Mutating a minibinder against chloramphenicol acetyltransferase

The binder covers a patch of chloramphenicol acetyltransferase from Eubacterium where a helical stretch, short pieces of strand and several loops meet, mixing charged side chains with hydrophobic ones. Every effect described here rests on a computer model's assessment of a predicted complex, so neither structures nor outcomes are measured.

Target sequence: MKRFIDLNNWDRAHLFRSYLGTDLPYIIIGADLDVTKLYRFTKQQHLSFYFSMIYAATKTADEIVNFRYRFQDGQPFEIPRNTAFATHMRKGSEMFHMVACDHYDSLKEFALKNHEKGEIPLPESGLDQLKGRDDIINYSCIPWISYNHFFRTISKCGIDCNPKISMGKFKKEQDRILLPFSVQVHHGLMDGYHVGKYYNLLEEYLQSENWN

Starting binder, 94 residues: SRLIREALAAARETVYRGQRAQFAVLGALYKLYMLNDALYASGKISKGEYKRRKGKLNKIEKRIQKKLAKFSKAMRKIEDGFEELARIEAALAN

Modelled complex:
Amino acid sequence: MKRFIDLNNWDRAHLFRSYLGTDLPYIIIGADLDVTKLYRFTKQQHLSFYFSMIYAATKTADEIVNFRYRFQDGQPFEIPRNTAFATHMRKGSEMFHMVACDHYDSLKEFALKNHEKGEIPLPESGLDQLKGRDDIINYSCIPWISYNHFFRTISKCGIDCNPKISMGKFKKEQDRILLPFSVQVHHGLMDGYHVGKYYNLLEEYLQSENWN
Amino acid sequence: SRLIREALAAARETVYRGQRAQFAVLGALYKLYMLNDALYASGKISKGEYKRRKGKLNKIEKRIQKKLAKFSKAMRKIEDGFEELARIEAALAN
């Protein structure tokens, strides 16, 4: 359920108004994440690394209120949780489609069930499932490029306020696996501080090995 | 037909430009809100005057938000039109 925010009592009200008036109010912050432990876990458990990482990324975002802020018609609101929408290429296909991920309380169940969901043949790309959604995080992966910079397409620039998270091709070092990972967000809803907090919490989760 | 698709696209562009214009006005209100806060914090206006000016700014912001809601409704109708056209085209292609 959306909970509208009173602009008269919101500490971001001035920043929010300012960024709503800018032409391109988005920031993108990328960093390499050490995913060695998670990758090994997913291999041992026969889980999709991509959907496992989406679980971790979405769970972390839900812990930071700024990743749960949205706006409609200039009115900010808070959502209770994010729904992951992921691009996925089925086995044997060169075409991607969108998977609206179902919610699960465990990483294993999330990764298994949503990967199975993504493998079901669909007659279309699934892009129309995004229509009217203001409660999603949009995920994409370019597994062929260890990118440094990756700017995602924006629907209705300045209005589109769903976060976009991207992943690239692993960088393998002798005993580490590094994942290019980027967060693209509407600057009216958060700053670099909040994205930094996100990365710290996500790295903490990835190193904890407390995955169910 | 192509003419209907072109008309929908033109309407969408017009509505989008209207939305962007209203967001620009919302952004401009930021400066007036900050000035009002600064005048009160420096003691140049009373608490009563501060609240009165803020109330005027809030009314302007609410009018802009209502205009945005009208644009959003128009955009949804245009999008519904594109979807209906696509269904008709798919049915005729089969």

The binder's first helix lies along target H14, R17 and L20 and reaches the loop holding target K156 and I159. Its second helix meets target N8, R17, D73 to Q75, K131 and K156. Mutations are always in the binder, and each variant is compared with the working design, the best one so far.

Y16D replaces a first-helix tyrosine that rests against target K156 and I159 and hydrogen bonds to the backbone of target C157. The variant is predicted to bind better and becomes the working design. The aspartate forms a salt bridge with target K156, and the binder shifts, bringing its F23 against target G158. The charge pair may help, though its effect cannot be separated from the repositioning.

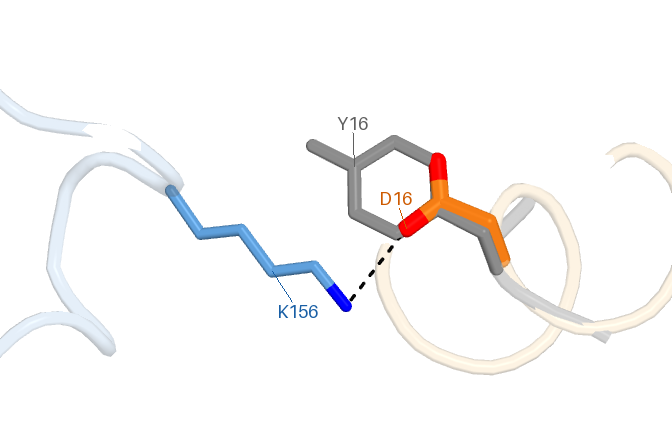
Y16D beside target K156, with the old binder laid onto the new pose; in close-ups the old side chain is gray, the new one orange and target residues blue. Here and below, any dashes link polar atoms that lie close in one sampled model; the text follows the consensus of the predictions, so the two can differ.

R12A+K31R+D37E+E61P alters binder R12, which has no stable partner, K31 and D37, which graze target G21 and H14 respectively, and E61, which pairs with target R17. Predicted binding is greatly reduced, and the model cannot place the binder reliably. Proline removes a salt bridge and tends to disrupt helices, making E61P a suspect, but no mutation is isolated.

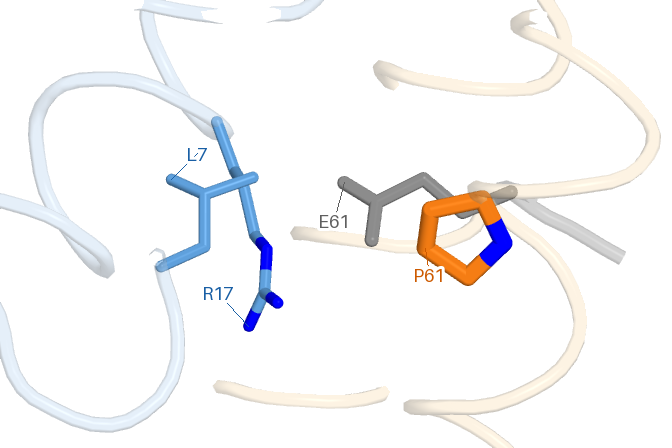
E61P with target L7 and R17.

V15I enlarges a first-helix residue that makes no lasting contact with the target. The mutation is predicted to be neutral and is not kept. Isoleucine finds no partner either, although binder E79 loses a salt bridge to target K131.

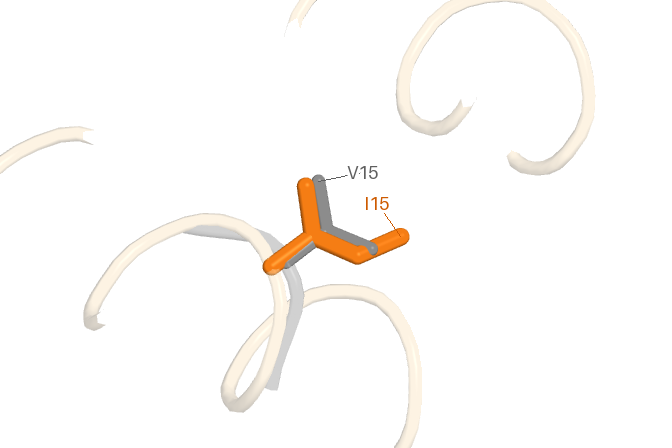
V15I, with no target residue close enough to be drawn.

In F23I+K54M+E61L+E79V, the binder gives up a ring nestled among target L20, F71, G158 and I159, a lysine near the like-charged target R17, and glutamates paired with target R17 and K131. This variant is predicted to bind much worse, with no dependable placement. Losing the ring and the charge pairs may outweigh any relief of repulsion.

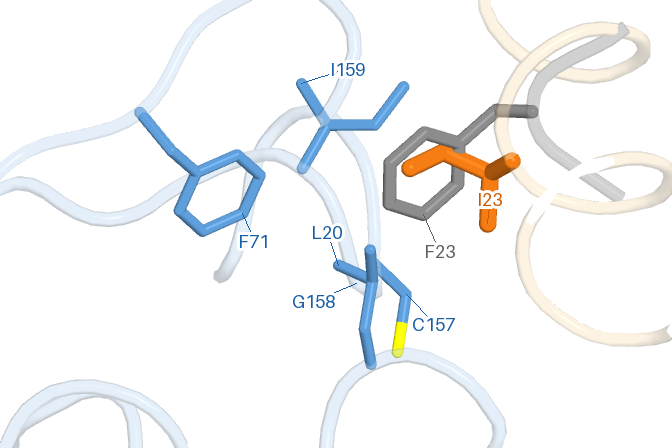
F23I with target L20, F71 and C157 to I159.

G27A adds a methyl group where the first helix brushes target L20 and G21. It is predicted to be strongly deleterious, leaving the binder's position uncertain. The helix probably passes so close to the target here that only glycine fits.

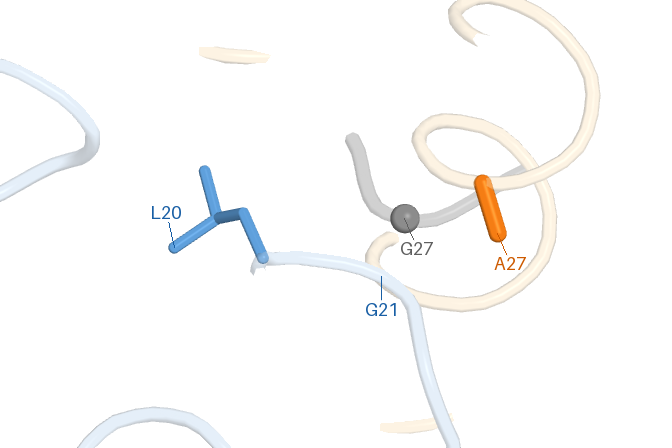
G27A with target L20 and G21.

M34F swaps a flexible first-helix side chain lying against target S18 for a rigid ring. Predicted binding is sharply reduced. No trustworthy complex emerges, perhaps because phenylalanine cannot bend around the target helix as methionine can.

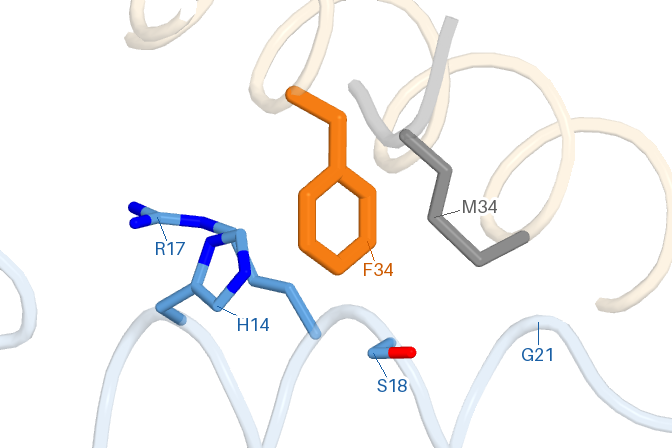
M34F with target H14, R17, S18 and G21.

F23I+G27A+K31P+E79K changes the binder's ring near target L20 and I159, its glycine and lysine skimming target G21, and its glutamate paired with target K131. The combination is predicted to bind far worse, without a settled pose. G27A does this alone, so the result says little about the others, although a mid-helix proline and a charge reversal are both chemically risky.

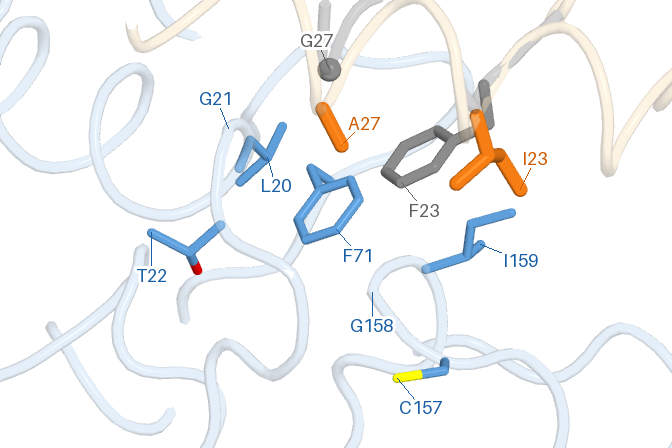
F23I and G27A near target L20, G21, F71 and I159, with the variant laid onto the earlier design's pose.

Y30G removes a first-helix ring that leans on target R17 and L20. Predicted binding is improved, and the mutation joins Y16D in the working design. The glycine only grazes target H14 and R17, but the binder moves: its L26 meets target L20, its D80 and E83 pair with target K131, and its K54 leaves the vicinity of target R17. The tyrosine may have been holding the binder away from a better fit.

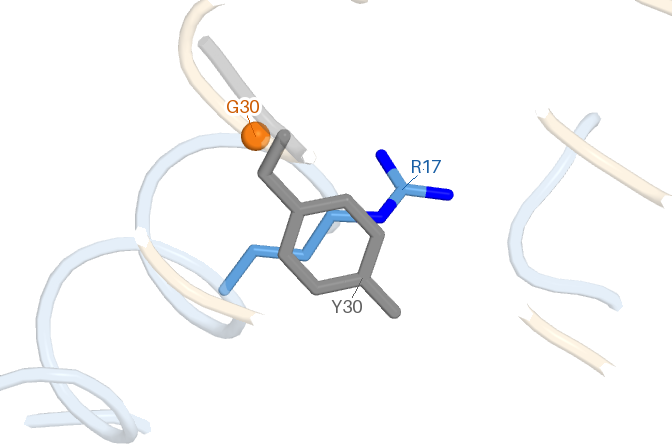
Y30G near target R17, with the old binder laid onto the new pose.

L68Y enlarges a second-helix leucine that sits against target D73. The variant is predicted to bind much worse. Tyrosine still touches target D73 and also reaches target I159, so the contacts do not explain the loss.

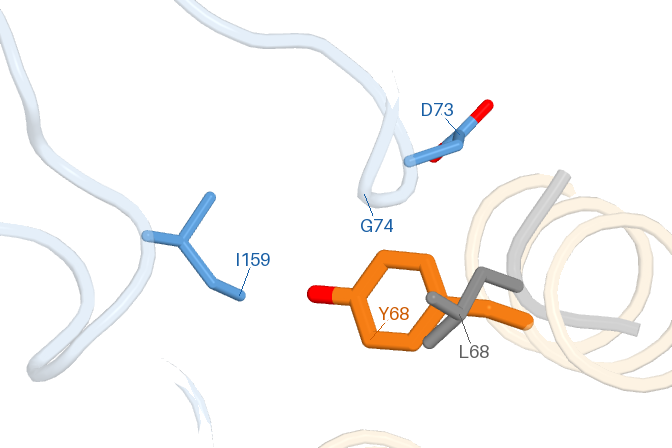
L68Y with target D73, G74 and I159.

D16Y+Q19I+R20K+D80N comes next. By now binder D16 and R20 have no consistent partners, Q19 just brushes target I159, and D80 pairs with target K131. The set is predicted to be beneficial, and all four mutations are carried forward. The restored Y16 lies against target K156, C157 and I159 and hydrogen bonds to the C157 backbone. Binder I19 also covers target I159, K20 hydrogen bonds to the backbone of target T22 and D23, and N80 loses the salt bridge. Better burial of target I159 plausibly helps, but this variant alone cannot assign credit.

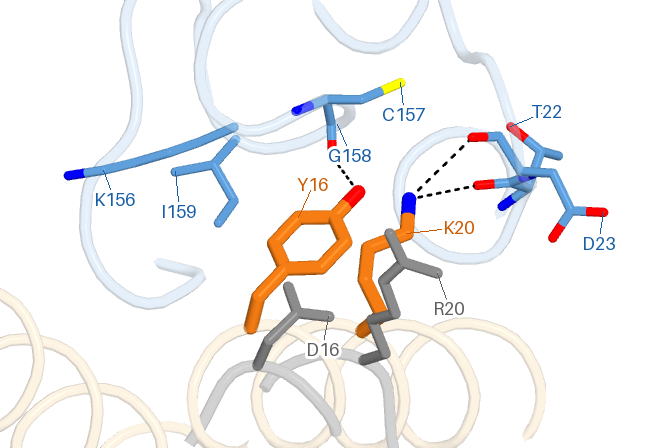
D16Y and R20K with target T22, D23 and K156 to I159.

Y33F takes the hydroxyl off a first-helix ring lying against target R17. Predicted binding is unchanged, and the tyrosine stays. Phenylalanine keeps the contact, suggesting that the hydroxyl adds little.

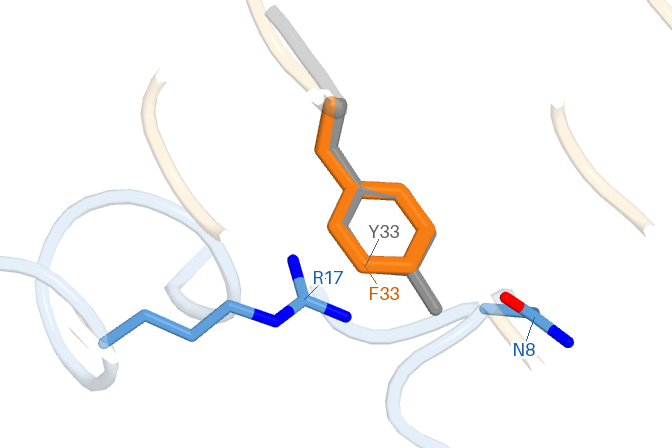
Y33F with target N8 and R17.

G81V adds a branched side chain at a second-helix position that does not engage the target. It is predicted to be neutral and is left behind. Valine does not engage the target either, and a contact gained between binder F23 and target F71 brings no evident advantage.

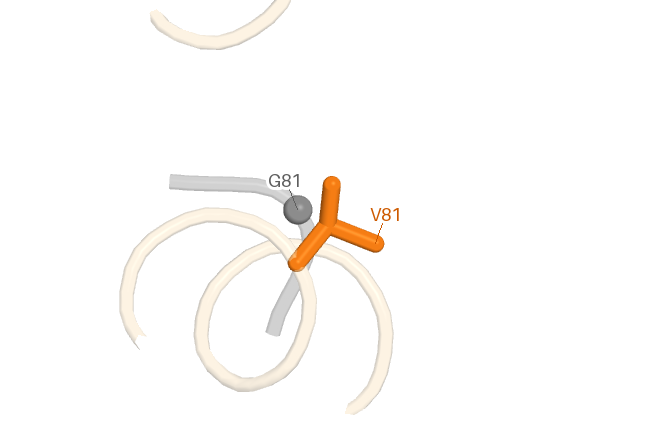
G81V, with no target residue near enough to be shown.

E79I replaces a second-helix glutamate that now forms a salt bridge with target K156. The variant is predicted to bind worse. Isoleucine hardly reaches the lysine and cannot offset its charge, so the lost pairing is the likely cause.

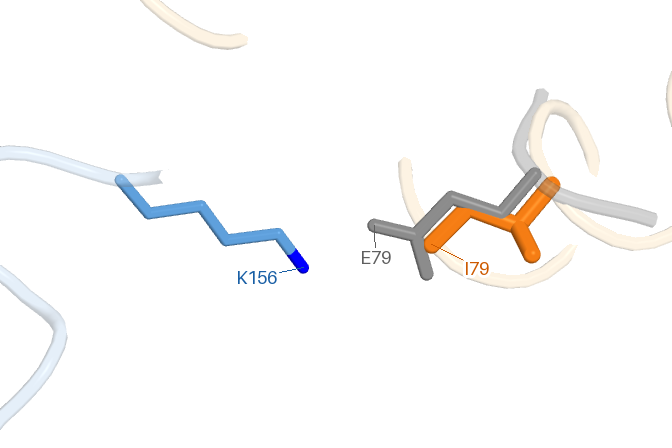
E79I with target K156.

Y16W+Y33D+K54T+E61Y changes the binder's tyrosine on the target K156 loop, its tyrosine and glutamate at target R17, and its lysine grazing target N8. Predicted binding is heavily reduced, and the model finds no convincing arrangement. Disturbing both partners of target R17 could be responsible, as could the bulkier tryptophan.

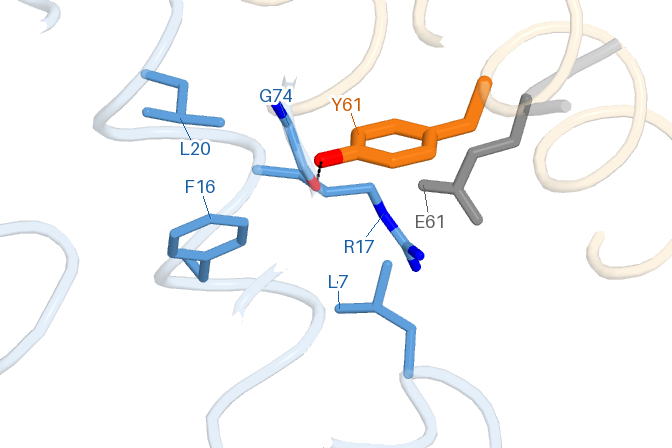
E61Y with target L7, F16, R17, L20 and G74.

Y16D returns on the current background, again removing the ring that touches target K156, C157 and I159 and its hydrogen bond to the backbone. This time it is predicted to be deleterious, so tyrosine remains. The aspartate makes no salt bridge or other lasting contact, and binder K20 loses its bond to target D23. Aspartate apparently pays off only when the pose lets it pair with target K156, a reminder that a mutation's effect depends on the rest of the design.

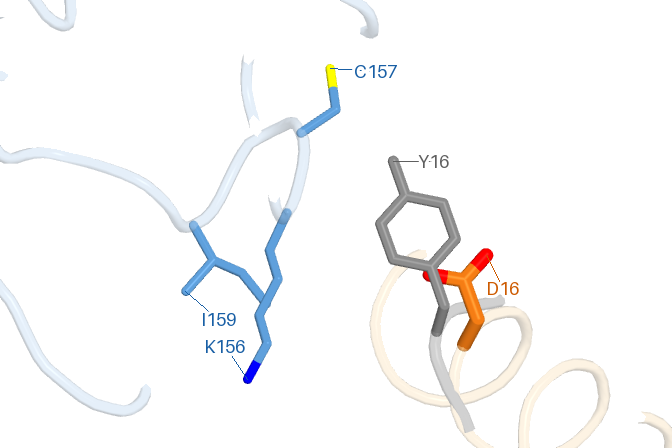
Y16D with target K156, C157 and I159.

F23W+E61M+Q65L+E79A enlarges the binder's ring between target L20 and I159 and replaces its glutamates paired with target R17 and K156. It also removes Q65, which touches target Q75 and hydrogen bonds to the backbone of target G74. The variant is predicted to bind far worse and cannot be positioned with confidence. Lost polar contacts and crowding by tryptophan are both plausible causes.

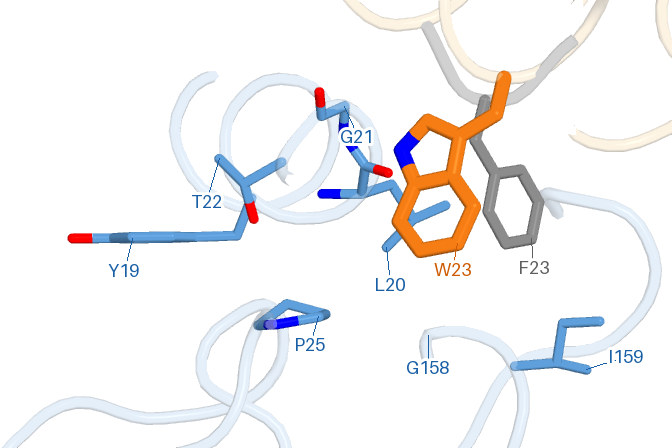
F23W near target L20, G21, G158 and I159, with the variant laid onto the earlier design's pose.

F23Y adds a hydroxyl to that same ring between target L20 and I159. Predicted binding is about the same, so phenylalanine is retained. Tyrosine keeps those contacts, reaches target F71 and hydrogen bonds to the backbone of target G74, while binder K20 lets go of target D23. The gains and losses may cancel.

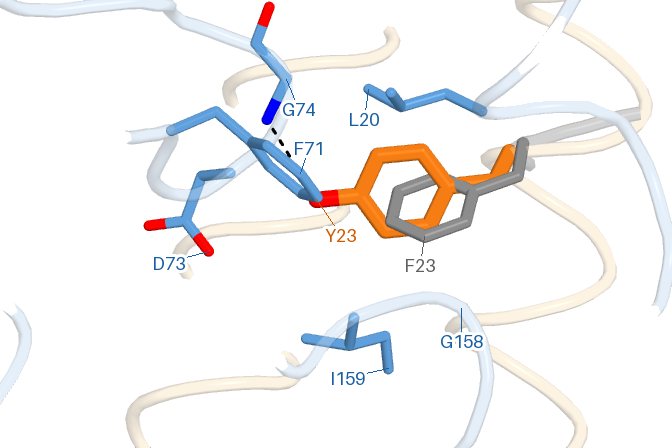
F23Y with target L20, F71, G74 and I159.

K20R exchanges a first-helix lysine, hydrogen bonded to the backbone of target T22 and D23, for arginine. The change is predicted to be neutral and is not adopted. Arginine keeps those bonds and adds one to the backbone of target C157, suggesting that either long, basic side chain can serve.

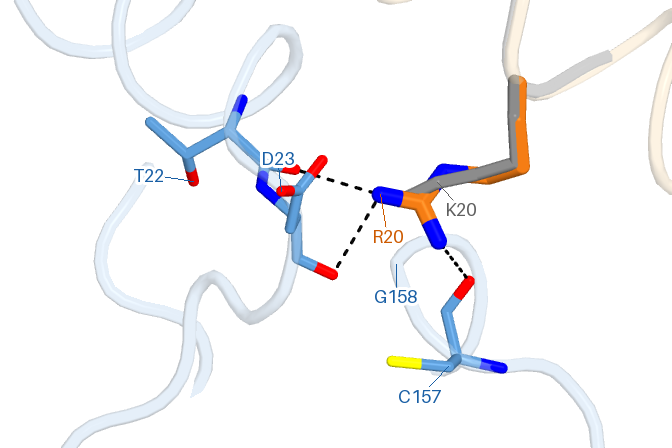
K20R with target T22, D23, C157 and G158.

The best design overall carries Q19I+R20K+Y30G+D80N, with position 16 back at its original tyrosine. It is predicted to bind far better than the start, and its interface is modelled with confidence.

Final binder: SRLIREALAAARETVYRGIKAQFAVLGALGKLYMLNDALYASGKISKGEYKRRKGKLNKIEKRIQKKLAKFSKAMRKIENGFEELARIEAALAN

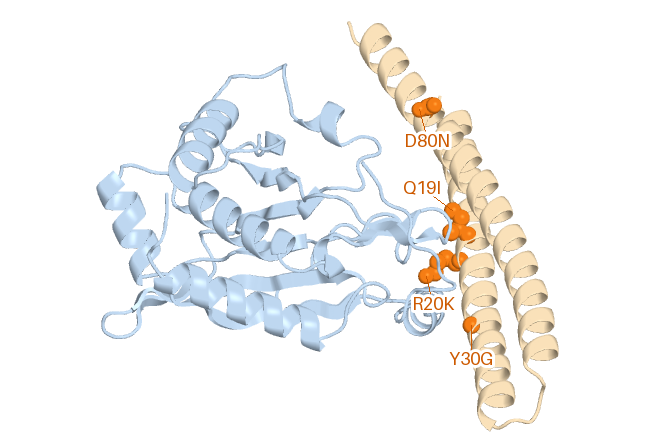
The whole final complex, with the target pale blue, the binder pale orange and the side chains that differ from the start as orange spheres.

The predictions favor a binder that covers target L20 and I159 with hydrophobic side chains: tyrosine at 16 in the final pose, phenylalanine or tyrosine at 23, and isoleucine at 19, though that residue is never tested alone. They favor glycine at 27 and 30, where the first helix passes the target's helix, and methionine over phenylalanine at 34. Lysine or arginine at binder position 20 can bond to the target backbone, and either tyrosine or phenylalanine at 33 can rest on target R17.

On the second helix, the favored design sets glutamates against the target's positive charges: E61 with target R17, E79 with target K156 and E83 with target K131. Only E79 has support from a single mutation, since every loss of E61 comes with other changes and E83 is never varied. Binder Q65, L68 and S72 hold the target stretch from D73 to Q75. The predictions argue against added bulk at binder positions 27, 34 and 68, against a large ring at 30, and against trading charge-paired glutamates for hydrophobic residues.